Reading a minibinder's interface with ribosomal protein L25

The surface this binder covers combines a stretch of helix, exposed strands and the loops around them, with oily side chains set among polar and charged ones. It belongs to 50S ribosomal protein L25 from Phycisphaerae, and the binder is a 90-residue miniprotein.

Target sequence: MSDTTLQHLPNVQPLDAVARERVGSTYSKRLREAGRLPAVIYGRDGDCISIHMDENEAMKQLNRGFRVFRLSFEGSDCQDVKVQEFQFGHLGDNLLHIDFVRVDLDEKINSEVAVRVIGHIPGAKTIDQLMSSIEISASLGVMPRSLEVRGDTAVDGVISASSVGLPEGVDLVTEGSAVVAQNAELAG

Starting binder: SPDREYTLEDYKKFIEYLKKNRPDFLKKVEEVLEFAEKNGVSKDEFIEVFLDIAREMGIEVPGGQFKGFDEIFLFELRRRIRKKIKEKKQ

Modelled complex:
């Protein structure tokens, strides 16, 4: 059920969290030794909440590039958050704490998103990709992490930004006529 | 061999991007490389780790502008390099 709901929110990943009343460096150290990552949630119309979560699961999602999360709590409502700040140990090789800020997943934002050309442009020996990303507008929750355009959508060897496949709810901000990629022989 | 992925060429593109757009970040990456080499981890091994992290984070390699180079990238780079150093102490 929850996975199906998040299937429509490609920018968001679920994480289980546990609220905590104990704070302070000694308790936080014990949490980390038990494989729990301390964190805090603040911002918007809610109280500051101290939490902990499984370190391995949190790192798995962070290592996949996710920074927006739906935190699930036993016995209470989920919290939609994004990473605001990390705290690392002095050697920079252990993560001590995360600050999360509450977000509205429906808020429209602009973002530059990578564009990958799939396949070949018909008749082109090589492709000259002029833009590695385009600017789009979407709600925070549906913001795509990357975009694709098929090489066979080229017109006269040219792929424009308007040809990039955009999911529902995503609007192009970049000029639609901007050249994303072209037959390399057209350069010049 | 053509089976080798975009090891050196992709790394060069990332370094060129960082040099132009994120020089302070590049300096930190170079510090990790220096630390790695002083402790027996070759540049080739370092590059492999760097590219593994970039791929896992979904950072697009060819010609792209990258938004994934952040504190977690450096954390993982440091952590994985230190793990390799520990393995070489055997």
């Amino acid at each position: 059920m929850s996975d199906t709901t998040l299937q429509h929110l490609p920018n968001v990943q679920p994480l289980d969290a546990v609220a905590r009343e104990r704070v302070g460096s000694t308790y936080s150290k014990r949490l980390r030794e038990a494989g729990r990552l301390p964190a805090v949630i603040y911002g918007r119309d809610g109280d500051c909440i101290s939490i902990h979560m499984d370190e391995n699961e949190a790192m798995k999602q962070l290592n996949r590039g996710f920074r927006v999360f739906r935190l699930s709590f036993e016995g209470s409502d989920c919290q939609d958050v994004k990473v605001q700040e990390f705290q690392f140990g002095h050697l920079g090789d252990n993560l001590l704490h995360i600050d999360f800020v509450r977000v509205d997943l429906d808020e429209k934002i602009n973002s530059e998103v990578a564009v990958r050309v799939i396949g070949h442009i018909p008749g082109a020996k090589t492709i000259d990709q002029l833009m590695s990303s385009i600017e789009i507008s979407a709600s925070l929750g549906v913001m795509p992490r990357s975009l694709e355009v098929r090489g066979d959508t080229a017109v006269d060897g040219v792929i424009s930004a308007s040809s990039v496949g955009l999911p529902e709810g995503v609007d192009l901000v970049t000029e639609g006529s901007a050249v994303v990629a072209q037959n390399a022989e057209l350069a010049g | 061999s053509p089976d080798r992925e975009y090891t050196l060429e992709d790394y060069k593109k990332f370094i060129e991007y960082l040099k132009k757009n994120r020089p302070d970040f590049l300096k930190k990456v170079e510090e990790v490389l220096e630390f790695a080499e002083k402790n027996g981890v070759s540049k080739d091994e370092f590059i492999e780790v760097f590219l593994d992290i970039a791929r896992e984070m979904g950072i697009e390699v060819p010609g792209g502008q990258f938004k994934g180079f952040d504190e977690i990238f450096l954390f993982e780079l440091r952590r994985r390099i230190r793990k390799k150093i520990k393995e070489k102490k055997q």

On the target, the helix presents Met59, Leu62 and Asn63, with Arg67 in the following loop. A strand carries Phe86 and Phe88 toward a loop that includes Leu91 through Leu95, and Ala114, Arg116 and Ser132 extend the site. Every structure and outcome here comes from computation, not from a measurement of binding. Each trial is compared with the template, meaning the best design so far.

What does Met57Asp do in the binder's third helix?

Result: It is predicted to diminish binding. Met57 rests against target Asn63 and makes backbone hydrogen bonds with Asn63 and Arg145. Aspartate still touches Asn63, but the bonds disappear as the binder shifts. A short, charged side chain may seat this helix less well. The starting design remains the template.

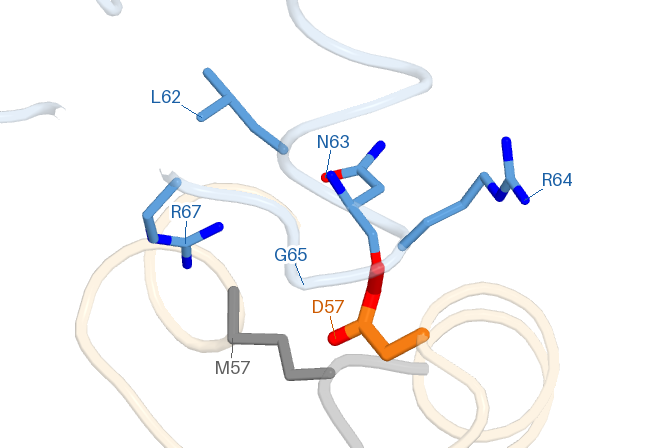
Met57Asp, with the old side chain in gray, the new one in orange, and target residues including Asn63 and Arg67 in blue. These views use one predicted model apiece and draw its polar contacts as dashes; some don't hold up in repeat predictions, and the text doesn't count them.

What happens when the loop change Gln65Arg joins Arg78Glu and Arg79Asn in the binder's fourth helix?

Result: The variant is predicted to bind far more weakly, and it cannot be placed reliably on the target. In the template, Arg78 lies against target Gly92, Arg79 grazes Asp93, and Gln65 has no consistent partner. Losing positive charge near the acidic Asp93 could be costly, though the changes cannot be judged separately.

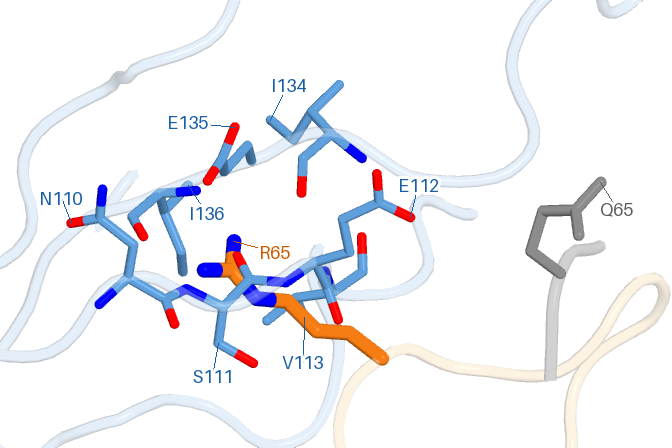
Gln65Arg, with the variant laid onto the template's pose near target Glu112 and Glu135.

How do Asp70Gly and Glu76Gln, both in the fourth helix, fare together?

Result: The pair is predicted to boost binding. Glycine gives up the salt bridge from Asp70 to target Arg67, while glutamine preserves the hydrogen bond to target Asn63. The binder shifts, bringing its Arg79 against target Asp93, drawing its Ile72 away from target Arg67 and Phe88, and breaking Met57's backbone bond to Asn63. Shedding negative charge may help, but these contacts offer no clear explanation. Both changes enter the template.

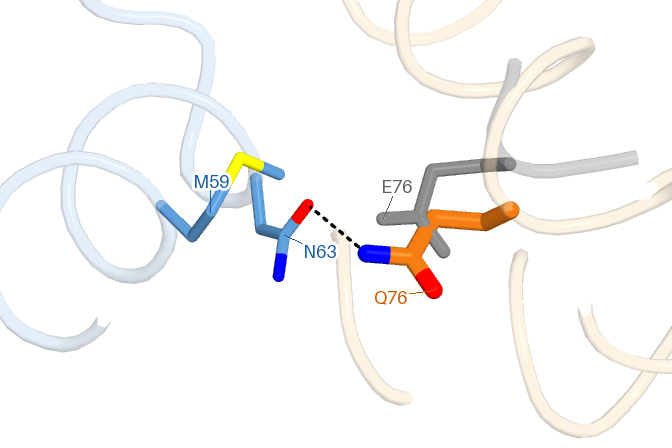
Glu76Gln beside target Met59 and Asn63.

What is the effect of Phe75Asn, in the same helix?

Result: It is predicted to destabilize the complex severely. Phe75 nestles among target Met59, Phe88, Asp93, Asn94 and Leu95, whereas the variant finds no dependable bound position. Asparagine is probably too small and polar for this partly oily pocket, and the template keeps phenylalanine.

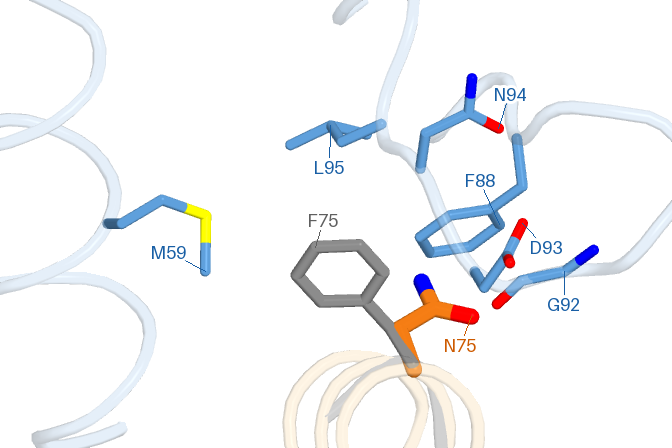
Phe75Asn, with the variant laid onto the template's pose among target Met59, Phe88 and Leu95.

What about Asn21Arg, over in the binder's first helix?

Result: Predicted binding is essentially unchanged. Asparagine only brushes target Ser132, and arginine makes no lasting contact, which suggests that this position is peripheral. The change is not kept.

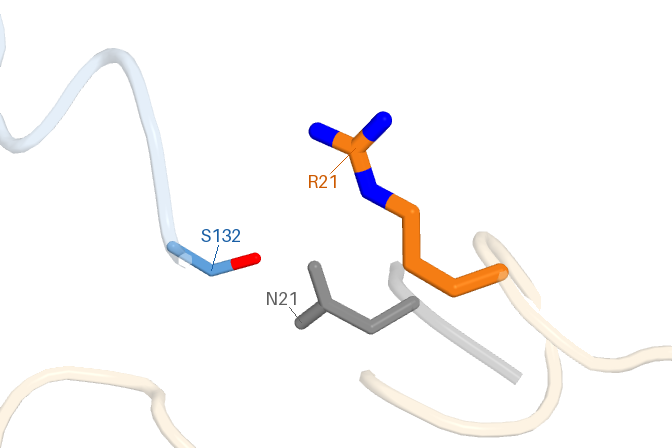
Asn21Arg, shown with target Ser132.

How does the fourth helix respond to Ile72Met?

Result: This variant is predicted to bind more weakly. Both side chains touch target Leu62 and Phe86, so the contacts alone do not explain the difference. Branched isoleucine may fit more snugly, or have less freedom to lose on binding than flexible methionine. Ile72 stays.

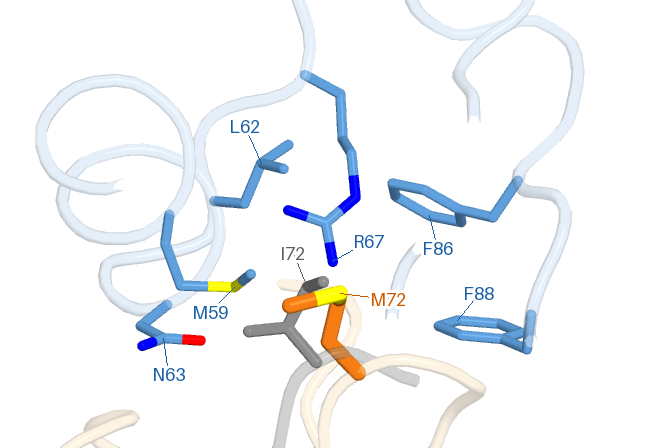
Ile72Met near target Leu62, Phe86 and Phe88.

What does Gly64Pro do in the loop between the binder's third and fourth helices?

Result: It is predicted to stabilize the complex. Glycine makes only glancing contact with target Ala114, while proline settles against target Ser132. The ring adds packing surface and restricts the backbone, which may hold the loop in a suitable shape. Pro64 joins the template.

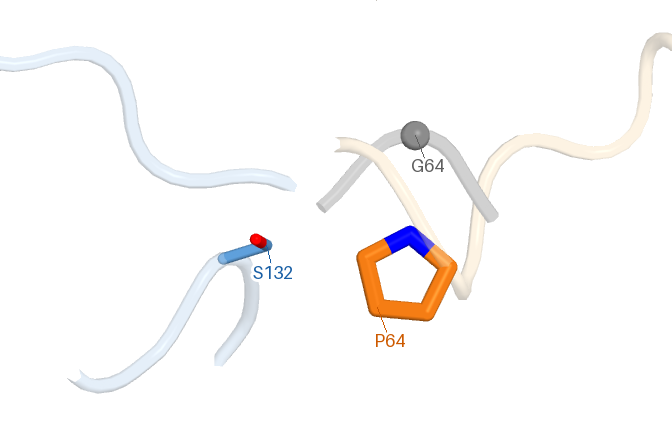
Gly64Pro beside target Ser132, with the old binder laid onto the new pose.

What follows from Phe69Asn, further along that loop?

Result: It is predicted to diminish binding sharply and is set aside. Phe69 has no regular contact with the target, while asparagine gains a hydrogen bond to target Arg67, so the contacts do not account for the loss. Perhaps the aromatic ring supports the loop as it is arranged in this template.

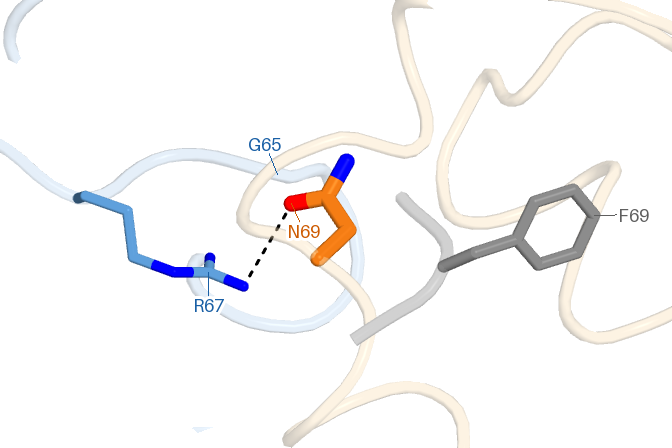
Phe69Asn near target Gly65 and Arg67, with the old binder laid onto the new pose.

How does Gln65Tyr in the loop combine with Ile72Phe and Phe75Ile in the fourth helix?

Result: The combination is predicted to bind much more weakly, with no trustworthy docking arrangement. In the template, Gln65 has no stable partner, Ile72 meets target Leu62 and Phe86, and Phe75 fills the pocket by target Met59. The helix stays hydrophobic, so misplaced bulk is a plausible cause, although the tyrosine could also contribute.

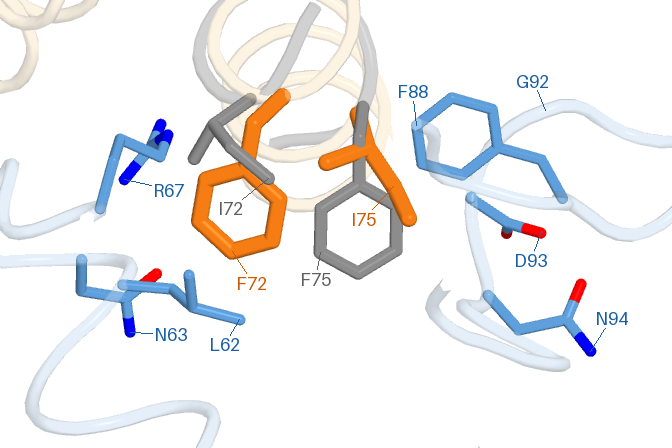
Phe75Ile and Ile72Phe, with target residues including Leu62, Phe88 and Asp93.

What happens with Glu71Asp, near the start of the fourth helix?

Result: The change is predicted to destabilize the complex. Either residue lies against target Phe86 and Phe88, and the variant even adds a contact between binder Gln65 and target Ala114. Since the charge is the same, glutamate's extra methylene may simply cover the aromatic rings better. Glu71 is retained.

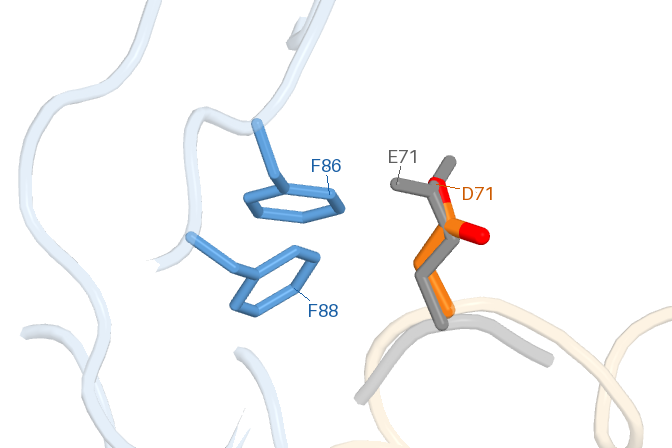
Glu71Asp beside target Phe86 and Phe88.

What comes of Glu60Pro in the loop, together with Glu71Lys and Arg82Pro in the fourth helix?

Result: They are predicted to diminish binding greatly, leaving the binder's placement uncertain. In the template, Glu60 skims target Arg116, Glu71 covers target Phe86 and Phe88, and Arg82 touches target Leu91 and forms a salt bridge with Asp93. Proline at 82 cannot make that bridge and may disrupt the helix, but no single change can be blamed.

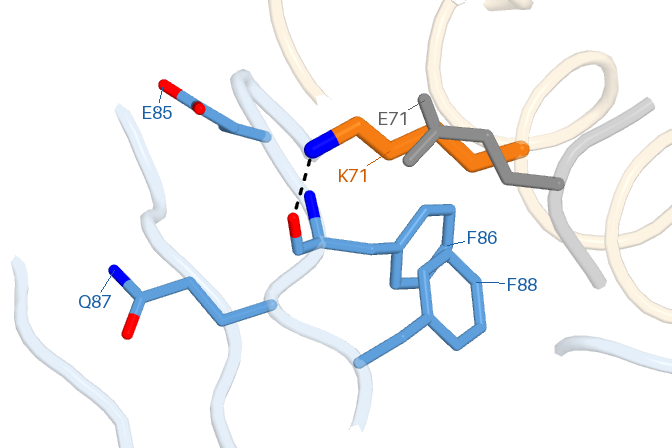
Glu71Lys alongside target Glu85 through Phe88.

How does the binder fare with Met57Asn in the third helix and Pro62Leu in the loop?

Result: It is predicted to bind far more weakly. Methionine's packing against target Asn63 dwindles to a faint touch, and leucine loses proline's light contact with target Ser132. Poorer packing and a looser loop might both contribute. The template is unchanged.

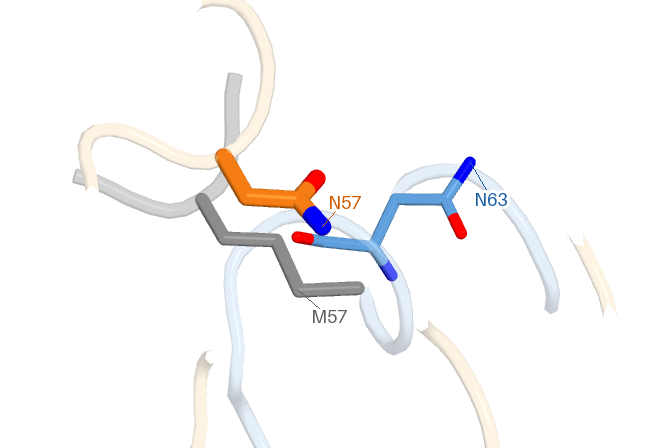
Met57Asn beside target Asn63.

What do the loop changes Pro64Asp and Gln65Phe do alongside Phe75Tyr in the fourth helix?

Result: Together they are predicted to diminish binding. Aspartate loses proline's contact with target Ser132, and position 65 remains unengaged. Tyrosine keeps the same pocket neighbors as phenylalanine, but binder Ile72 parts from target Leu62. The cost may lie in the missing proline ring, the added hydroxyl, or both.

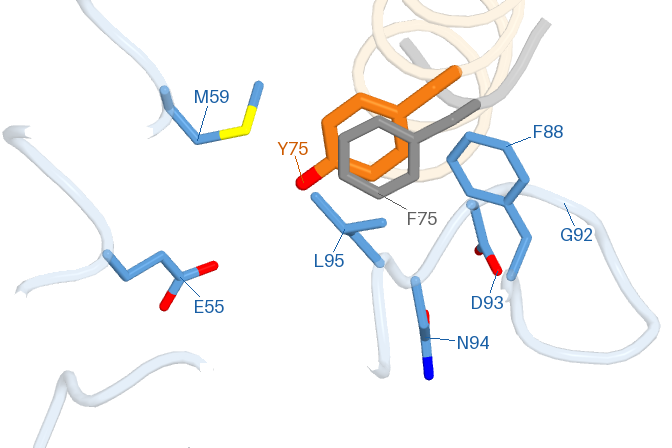
Phe75Tyr among target Met59, Phe88, Asp93 and Leu95.

What about Val61Pro and Phe69Asn in the loop, with Phe75Met in the fourth helix?

Result: This variant is predicted to bind more tightly and becomes the template. Position 61 has no steady partner before or after, Asn69 adds a hydrogen bond to target Arg67, and Met75 meets the same residues as phenylalanine. Elsewhere, the backbone of binder Gly68 also bonds to Arg67, Gln65 reaches target Ala114, and Ile72 regains target Phe88, while Met57 eases off target Asn63.

Phe69Asn alone is predicted to be very damaging, so its effect appears to depend on its companions. Proline may reshape the loop, or pliable methionine may let the helix settle differently, but this trial cannot tell which.

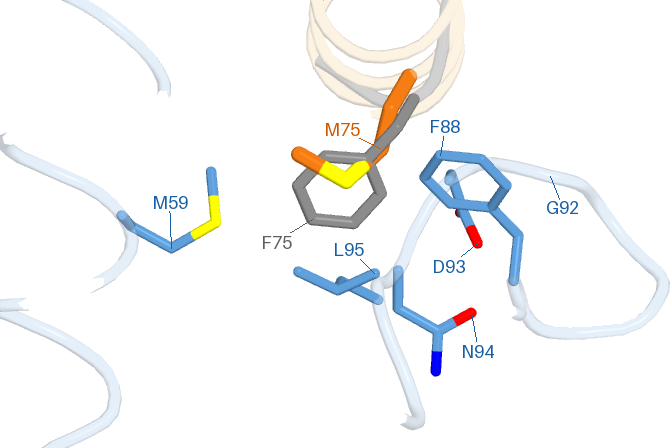
Phe75Met among target Met59, Phe88, Asn94 and Leu95.

What is the effect of Met57Gln in the third helix with Pro64Asn in the loop?

Result: The pair is predicted to destabilize the complex. Glutamine packs more closely against target Asn63 than methionine does, and asparagine keeps proline's contacts with target Ala114 and Ser132 while adding hydrogen bonds to Ser132. However, binder Gln65 leaves Ala114, and Gly68 loses its bond to target Arg67. The new bonds may not compensate for a less constrained loop, and neither change is kept.

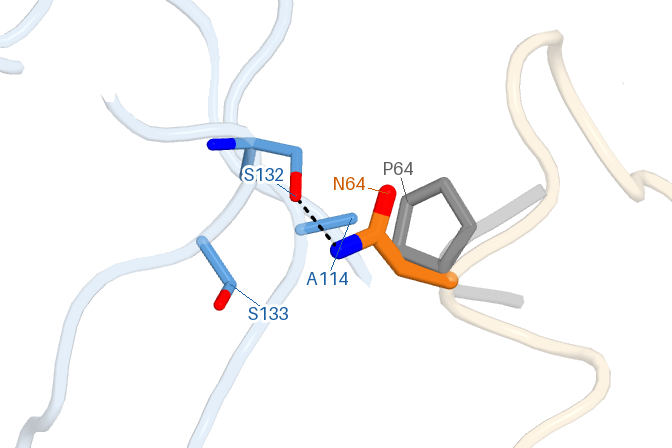
Pro64Asn near target Ala114, Ser132 and Ser133.

The best design of the series carries Val61Pro, Gly64Pro, Phe69Asn, Asp70Gly, Phe75Met and Glu76Gln, and is predicted to bind far more tightly than the starting binder.

Its sequence: SPDREYTLEDYKKFIEYLKKNRPDFLKKVEEVLEFAEKNGVSKDEFIEVFLDIAREMGIEPPGPQFKGNGEIFLMQLRRRIRKKIKEKKQ

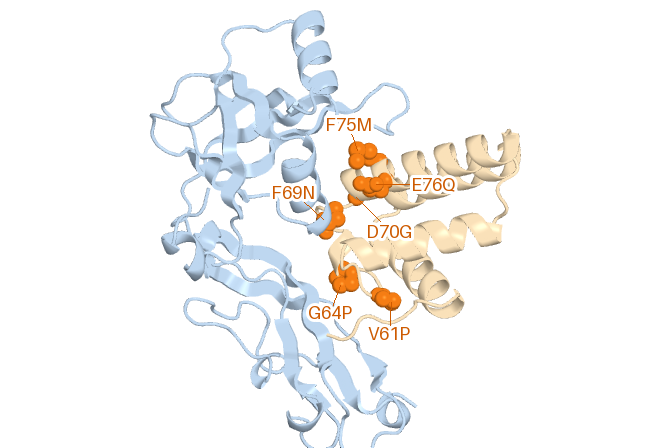
The whole complex, with the target in pale blue, the binder in pale orange, and side chains that differ from the start as orange spheres.

Against this target, the predictions favor a fourth helix that fits the oily surface closely. Binder position 75 suits a sizable hydrophobic side chain, phenylalanine or, in the best design, methionine. Over target Phe86 and Phe88, glutamate is preferred to aspartate at binder position 71, and isoleucine to methionine at 72. Polar contacts surround this core, with binder Gln76 bonding to target Asn63 and arginines at 78, 79 and 82 facing the target's Asp93 loop.

In the binder's loop, the predictions favor proline at 64, against target Ala114 and Ser132, and support Asn69 only in the company of Pro61 and Met75. They argue against a small polar residue at 75 and aspartate at 57. Less directly, the combined changes caution against other polar replacements for Met57, exchanging the side chains at 72 and 75, stripping the arginines, or putting proline into the fourth helix.